# Substitutions in a minibinder against a Bacillaceae group-specific protein

The target is a group-specific protein from Bacillaceae.

Target sequence: MKYETEQALRVKSLAMDVIEELMKDEPCYEARDLKQVSELFARCICDLVNVYTNISEDHQTTLSGTVIKARIGYNTLLKNTSINVRNNKHIEKRD

Starting binder sequence: DNNSIITVYIEITDKDGDTYDVIINLDFEEQEAVIAVINADGKSSAGVIDYAGGEGTFKTDEITIKITKLADNKVKITATLKDGTTLEEDVTKN

Folding the sequences together gives this model.
Amino acid sequence: MKYETEQALRVKSLAMDVIEELMKDEPCYEARDLKQVSELFARCICDLVNVYTNISEDHQTTLSGTVIKARIGYNTLLKNTSINVRNNKHIEKRD
Amino acid sequence: DNNSIITVYIEITDKDGDTYDVIINLDFEEQEAVIAVINADGKSSAGVIDYAGGEGTFKTDEITIKITKLADNKVKITATLKDGTTLEEDVTKN
């Protein structure tokens, strides 16, 4: 099996895992996590289109990154502990 | 209930006010970090760091991410932008 096909099938498998997770009866997800998953998978679609259309010049690097983004997206849904870190301390205190 | 992964959302703003997002899945059982970076221009990159040997680095033209093992349940994350802006954070799995 070609490397590109193998990596593309890994992306499909991870997307199917996300679908399965979202079909659970009672999962409750934070909007931040759903936003992140949505963005990562949208970027995966862009990567795959770039490979298919040959806009991407390095298919191996692109597909490797696609798989990794899909892994992060799936893991984000698994209700793991999350931490937010910022270097910008200028925060409006009035709410 | 065996949750070996901590997800770290990092937002770094450089000296020009441009923001970079880093998303890291820290797997304390496998001692690896799965990393995605979204640059200020919207381009993304991704990689995996195996830090079991003490430390590991993921580097792009825009950002360097270093994971340093401090203990079996603790790492230091160091993110450095091209302009020298640096963020450090220690993460402990309880």

All structures and binding effects described here are computed predictions, and none is an experimental measurement.

## E89V

With E89V, the binder's predicted association with the target seems to hold. Binder Glu89, on strand 8, rests against target Val85, and valine does the same, suggesting that this contact needs no charge. The starting design remains the incumbent, the best design so far, from which each mutant is made.

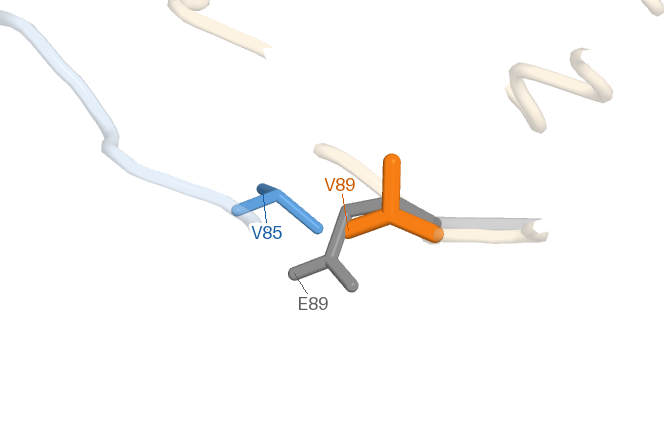
E89V beside target Val85, with the old side chain gray, the new one orange and target residues blue. The close-ups each come from a single predicted structure, whose polar contacts are dashed; the text goes by what most predictions agree on, which may be fewer bonds.

## V48I

With V48I, computed binding comes out about equal to the incumbent's. On binder strand 4, either side chain lies against Ile68 in a target helix. The extra carbon finds no new partner, and Val48 is retained.

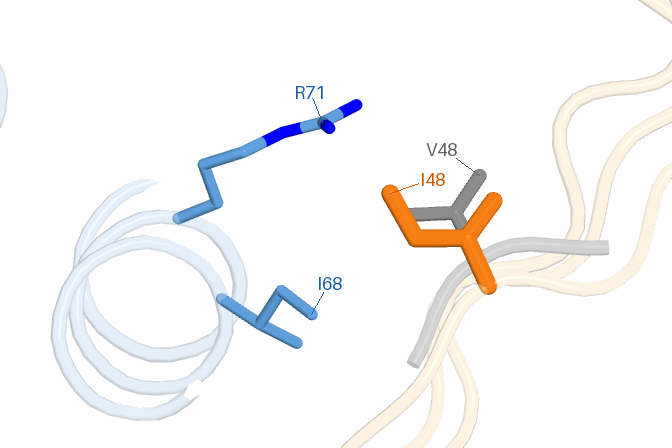
V48I with target Ile68 and Arg71.

## Y9R+V91M

Carrying Y9R+V91M, the binder is predicted to bind the target more readily. On binder strand 1, Tyr9 lies against target Arg32, Gln36, Ser82 and Asn84 and hydrogen-bonds to Asp33. Arginine exchanges these contacts for a hydrogen bond to target Gln36 and a salt bridge to Glu39, while preserving the backbone pairing with Ile83 and Val85.

On binder strand 8, Met91 meets target Ile83 as valine does, and elsewhere binder Ile23 gains contact with target Leu40. Either the charge pairing or the longer, flexible methionine could help, but this mutant cannot separate them. Both substitutions pass into the new incumbent.

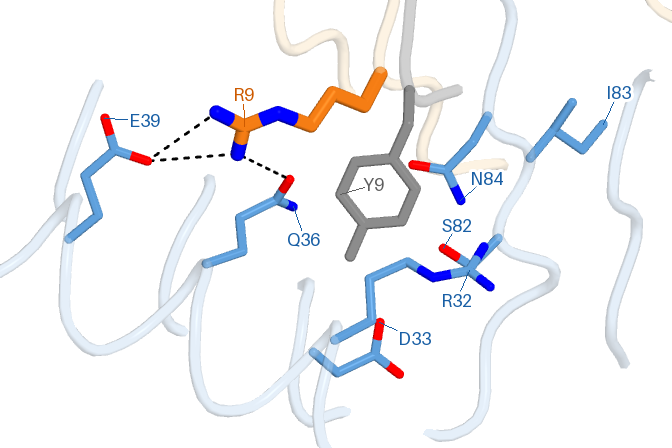
Y9R among target Arg32, Asp33, Gln36, Glu39 and Ser82 to Asn84.

## D1Q

With D1Q, the modelled association appears unchanged. The binder's first residue, in a loop, only grazes target Leu78, and glutamine adds equally faint contact with Lys79 and Asn80. Its charge probably matters little in so peripheral a place, and Asp1 stays.

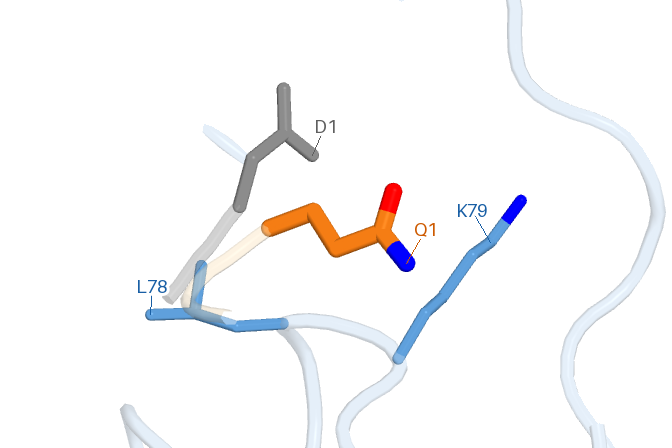
D1Q near target Leu78 and Lys79.

## E89R

With E89R, predicted binding comes out level with the incumbent's. Arginine maintains the contact with target Val85, although binder Ile6 loses touch with target Ile83. Tolerance of a reversed charge suggests that the contact at position 89 uses only the side chain's nonpolar stem. The substitution is not kept.

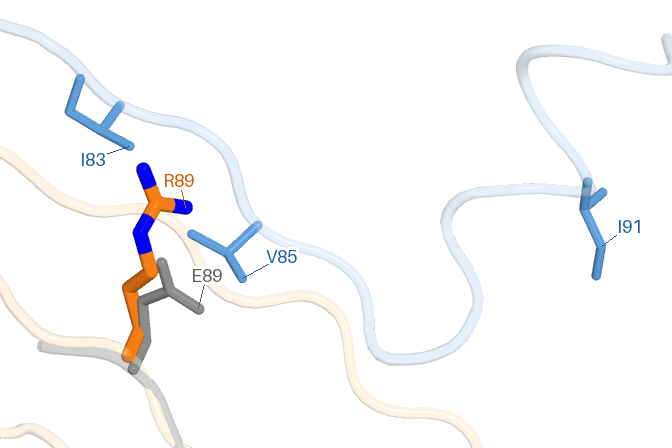
E89R with target Ile83, Val85 and Ile91.

## N25I

The N25I mutant is expected to bind the target less readily. Binder Asn25, on strand 2, sits against target Ile72 and Asn75 and hydrogen-bonds to the latter. Isoleucine reaches both residues but cannot form that bond, a plausible cause of the decline.

The effects also spread. Binder Arg9 leaves target Glu39 for Asp33, Ser82 and Asn84, while binder Ile23 and Val34 lose target Leu40 and Arg71, respectively. The incumbent keeps Asn25.

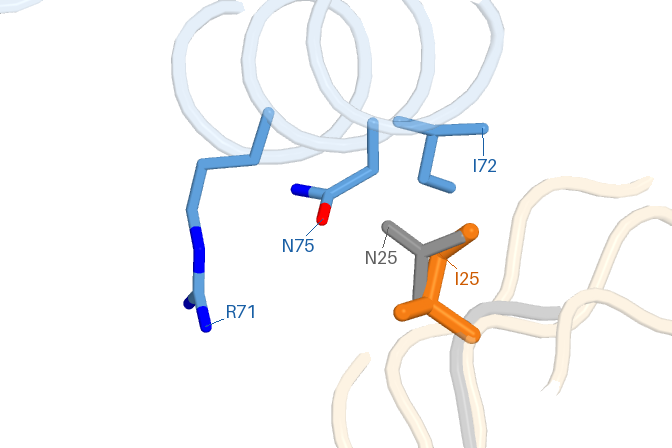
N25I facing target Arg71, Ile72 and Asn75.

## A36Y

With A36Y, the predicted association seems to deteriorate. Binder Ala36, on strand 3, scarcely reaches target Lys69 and Ile72. Tyrosine presses against both, meets target Leu40 and hydrogen-bonds to Arg43. However, binder Arg9 switches from target Glu39 to Asp33, and binder Ile23 and Val34 again part from target Leu40 and Arg71. The ring may be too bulky for the space between sheet and helices, making its contacts at its neighbours' expense. Ala36 is retained.

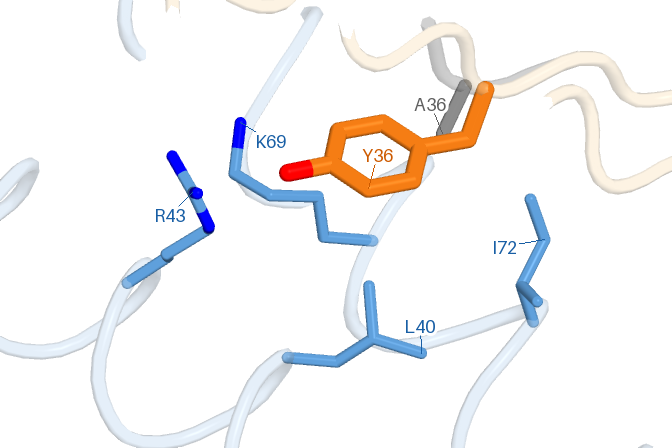
A36Y among target Leu40, Arg43, Lys69 and Ile72.

## V34L

With V34L, computed binding comes out stronger than for the incumbent. Binder Val34, on strand 3, contacts target Ile68, Arg71 and Ile72. Leucine keeps Arg71 and Ile72 but gives up Ile68, while binder Ser44 settles against target Arg43. The contacts alone do not explain the gain, though the longer side chain may fit the helix surface more closely. This mutant becomes the incumbent.

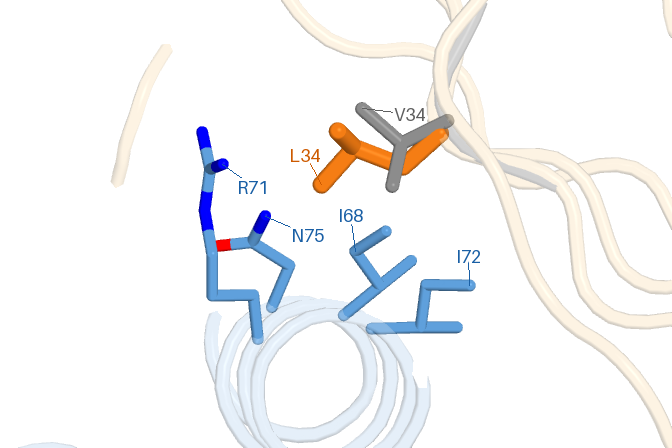
V34L against target Ile68, Arg71, Ile72 and Asn75.

## L34P

Bearing L34P, the binder is predicted to engage the target less readily. Proline retains target Ile72 but loses Arg71. Binder Arg9 also loses its salt bridge to target Glu39 and moves against Asn84 and the like-charged Arg32. With its constrained backbone and no amide hydrogen, proline probably disturbs strand 3 as well as shortening the side chain's reach. Leu34 stays.

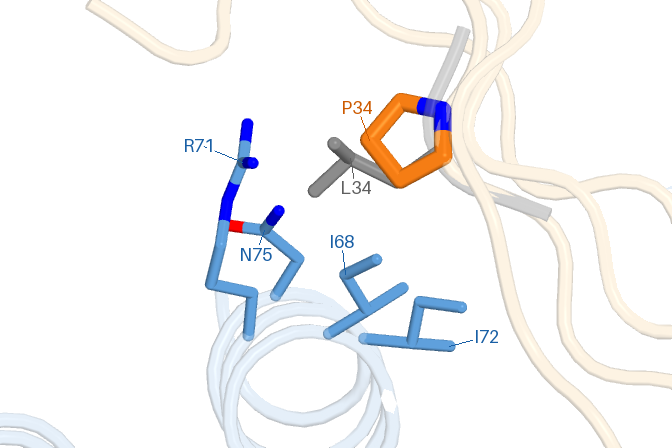
L34P against target Ile68, Arg71, Ile72 and Asn75.

## R9Y

With the reversion R9Y, the modelled association seems to hold. Tyrosine recovers its contacts with target Arg32, Gln36, Ser82 and Asn84 and its hydrogen bond to Asp33. The salt bridge to target Glu39 disappears, as does the contact of binder Ile23 with target Leu40, but the backbone pairing persists.

These lost contacts therefore look dispensable, and their loss alone is unlikely to explain the setbacks in other mutants. The result also hints that Met91 contributes to the gain from Y9R+V91M, although V91M is not tested alone. The incumbent keeps Arg9.

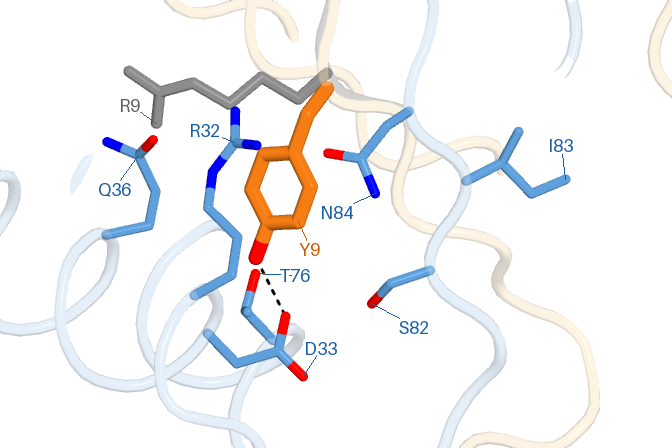
R9Y among target Arg32, Asp33, Gln36, Thr76 and Ser82 to Asn84.

## N2Y+S44W

With N2Y+S44W, predicted binding comes out far weaker than for the incumbent. Binder position 2, in a loop, only skims the target near Leu78 with either residue. On strand 4, binder Ser44 lies against target Arg43 and hydrogen-bonds to Lys69. Tryptophan loses that bond and spreads across target Glu39, Leu40, Arg43 and Lys69.

Binder Arg9 turns from target Glu39 toward Asp33, Ser82 and the like-charged Arg32, and binder Glu11 and Ile23 lose their packing against target Arg86 and Leu40, respectively. Crowding by the indole ring is a reasonable inference, but the substitutions are not separated. Neither is kept.

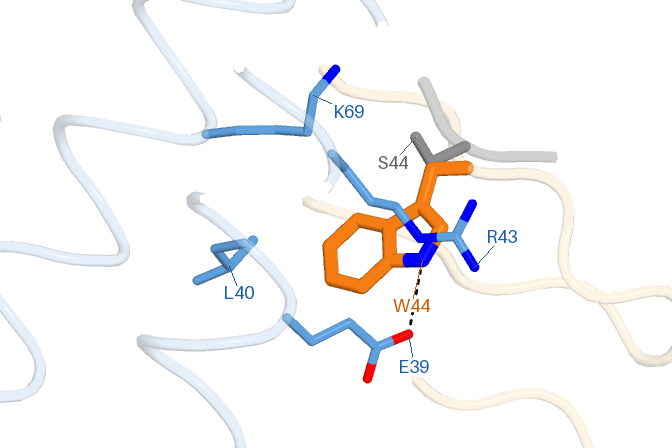
S44W among target Glu39, Leu40, Arg43 and Lys69.

## V8R+N25A

The V8R+N25A mutant is expected to bind less readily. Binder Val8, on strand 1, lightly brushes target Ile83 and Val85, whereas arginine finds no lasting partner. Binder Ala25 still touches target Ile72 but loses Asn75, hydrogen bond included.

The binder shifts on the target: its Ile5 and Ile6 leave target Asn80 and Ile83, and its Thr7 loses backbone pairing with target Thr81. The decline agrees with N25I in suggesting a role for the Asn25 amide, although Arg8 may also contribute. The incumbent stands.

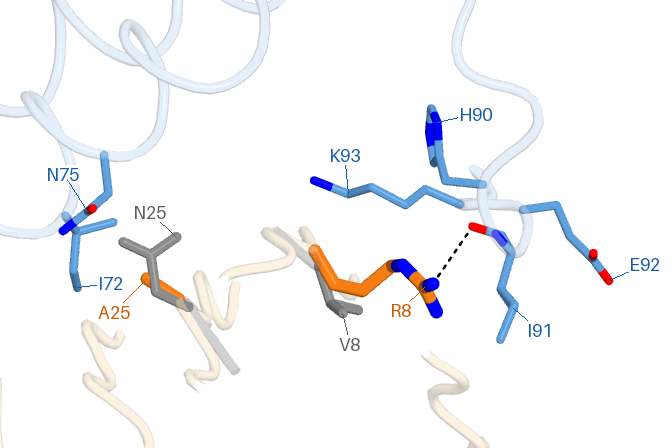
V8R+N25A with target Ile72, Asn75 and His90 to Lys93, the old binder superimposed on the new pose.

## T7I

With T7I, the predicted association seems to improve. Binder Thr7, on strand 1, pairs through its backbone with target Thr81 and Ile83. Isoleucine preserves this pairing and also leans against Asn75 in a target helix. Binder Ile12 gains contact with target Asn87, while binder Asn25 loses target Ile72. The larger, nonpolar side chain may help by linking the paired strand to the helical surface. Ile7 enters the incumbent.

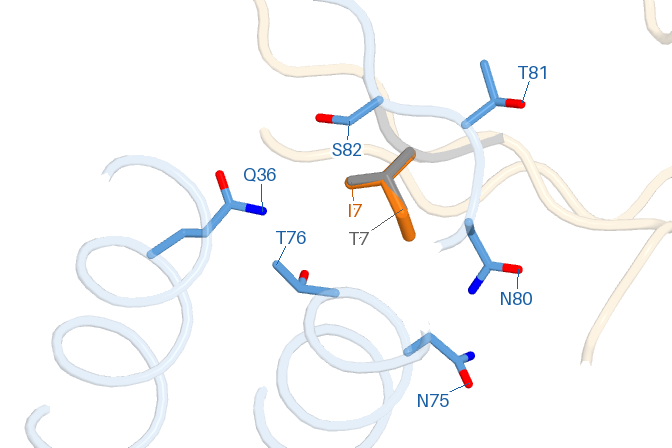
T7I among target Gln36, Asn75, Thr76 and Asn80 to Ser82.

## L87H

With L87H, computed binding comes out close to the incumbent's. Binder Leu87, on strand 8, covers target Val85, Arg86 and Asn87. Histidine reaches only Asn87, and binder Thr13 loses its backbone hydrogen bond to that residue. This end of the interface apparently tolerates some loosening. Leu87 is retained.

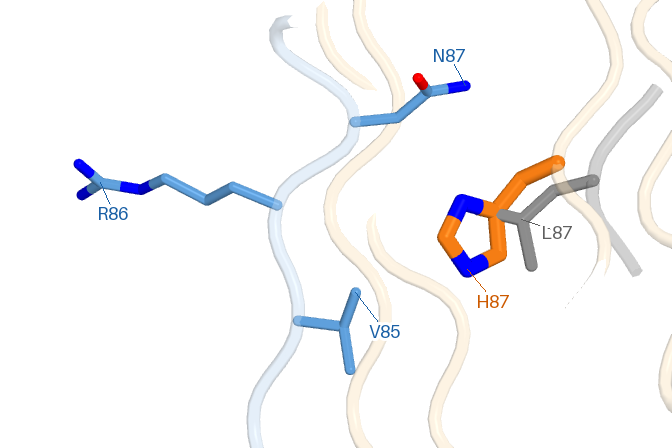
L87H beside target Val85, Arg86 and Asn87.

## N2L

Carrying N2L, the binder is predicted to bind much as before. Binder Asn2 makes only glancing contact with target Asn75 and Asn80, whereas leucine nestles against Leu78 and Lys79 and forms a backbone hydrogen bond to the latter. Binder Ile5 and Ile7 also engage target Lys79. In exchange, Ile5 leaves target Asn80, and target Thr81 loses both its contact with binder Ile6 and its backbone pairing with Ile7. The gains and losses may cancel, and Asn2 stays.

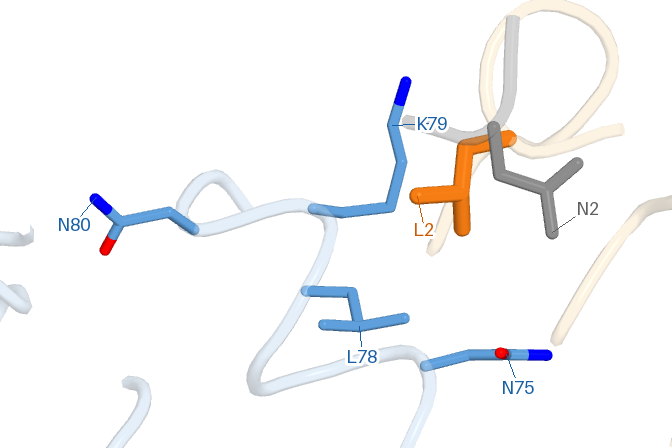
N2L near target Asn75, Leu78, Lys79 and Asn80.

## E89V in the Ile7 background

With E89V, the modelled association again seems to hold. Valine takes over glutamate's contact with target Val85, just as it does in the starting design, and the incumbent is unchanged.

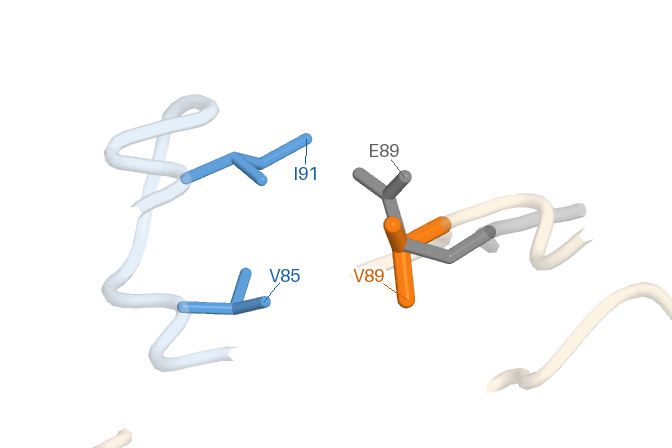
E89V with target Val85 and Ile91.

## The resulting design

The best design is T7I+Y9R+V34L+V91M. It is predicted to bind far better than the starting design, and its interface is modelled with confidence.

Final binder sequence: DNNSIIIVRIEITDKDGDTYDVIINLDFEEQEALIAVINADGKSSAGVIDYAGGEGTFKTDEITIKITKLADNKVKITATLKDGTTLEEDMTKN

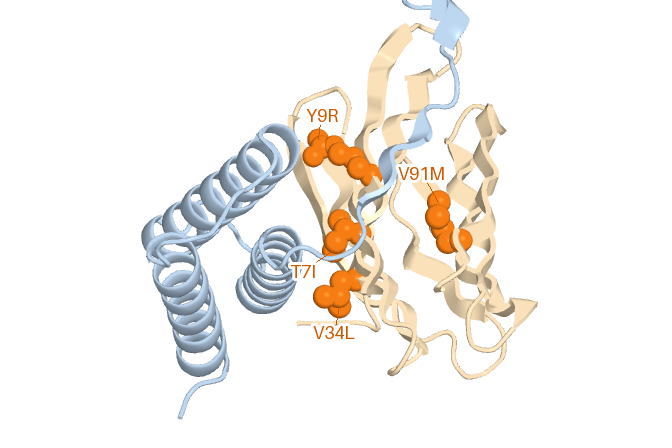
The final complex, with the target pale blue, the binder pale orange and the side chains of T7I+Y9R+V34L+V91M as orange spheres.

The predictions favor a binder that pairs a strand with the target and lays its sheet against the target's helices. The backbone of binder positions 7, 9 and 11 carries the pairing along target Thr81 to Asn87. Position 7 prefers isoleucine to threonine, position 9 accepts arginine or tyrosine, and methionine at 91 may help over target Ile83. Binder Glu11 and Glu32 form salt bridges with target Arg86 and Arg71, though their importance is untested.

Against the helices, the predictions favor leucine at binder position 34, over target Arg71 and Ile72, and asparagine at 25, hydrogen-bonded to target Asn75. Small residues appear to suit binder position 36 and probably 44, where serine bonds to target Lys69. The substitutions tried singly at binder positions 1, 2, 48, 87 and 89 make little predicted difference. The changes to avoid are proline at 34, removal of the amide at 25, and bulky aromatic residues at 36 and probably 44, even where they add contacts of their own.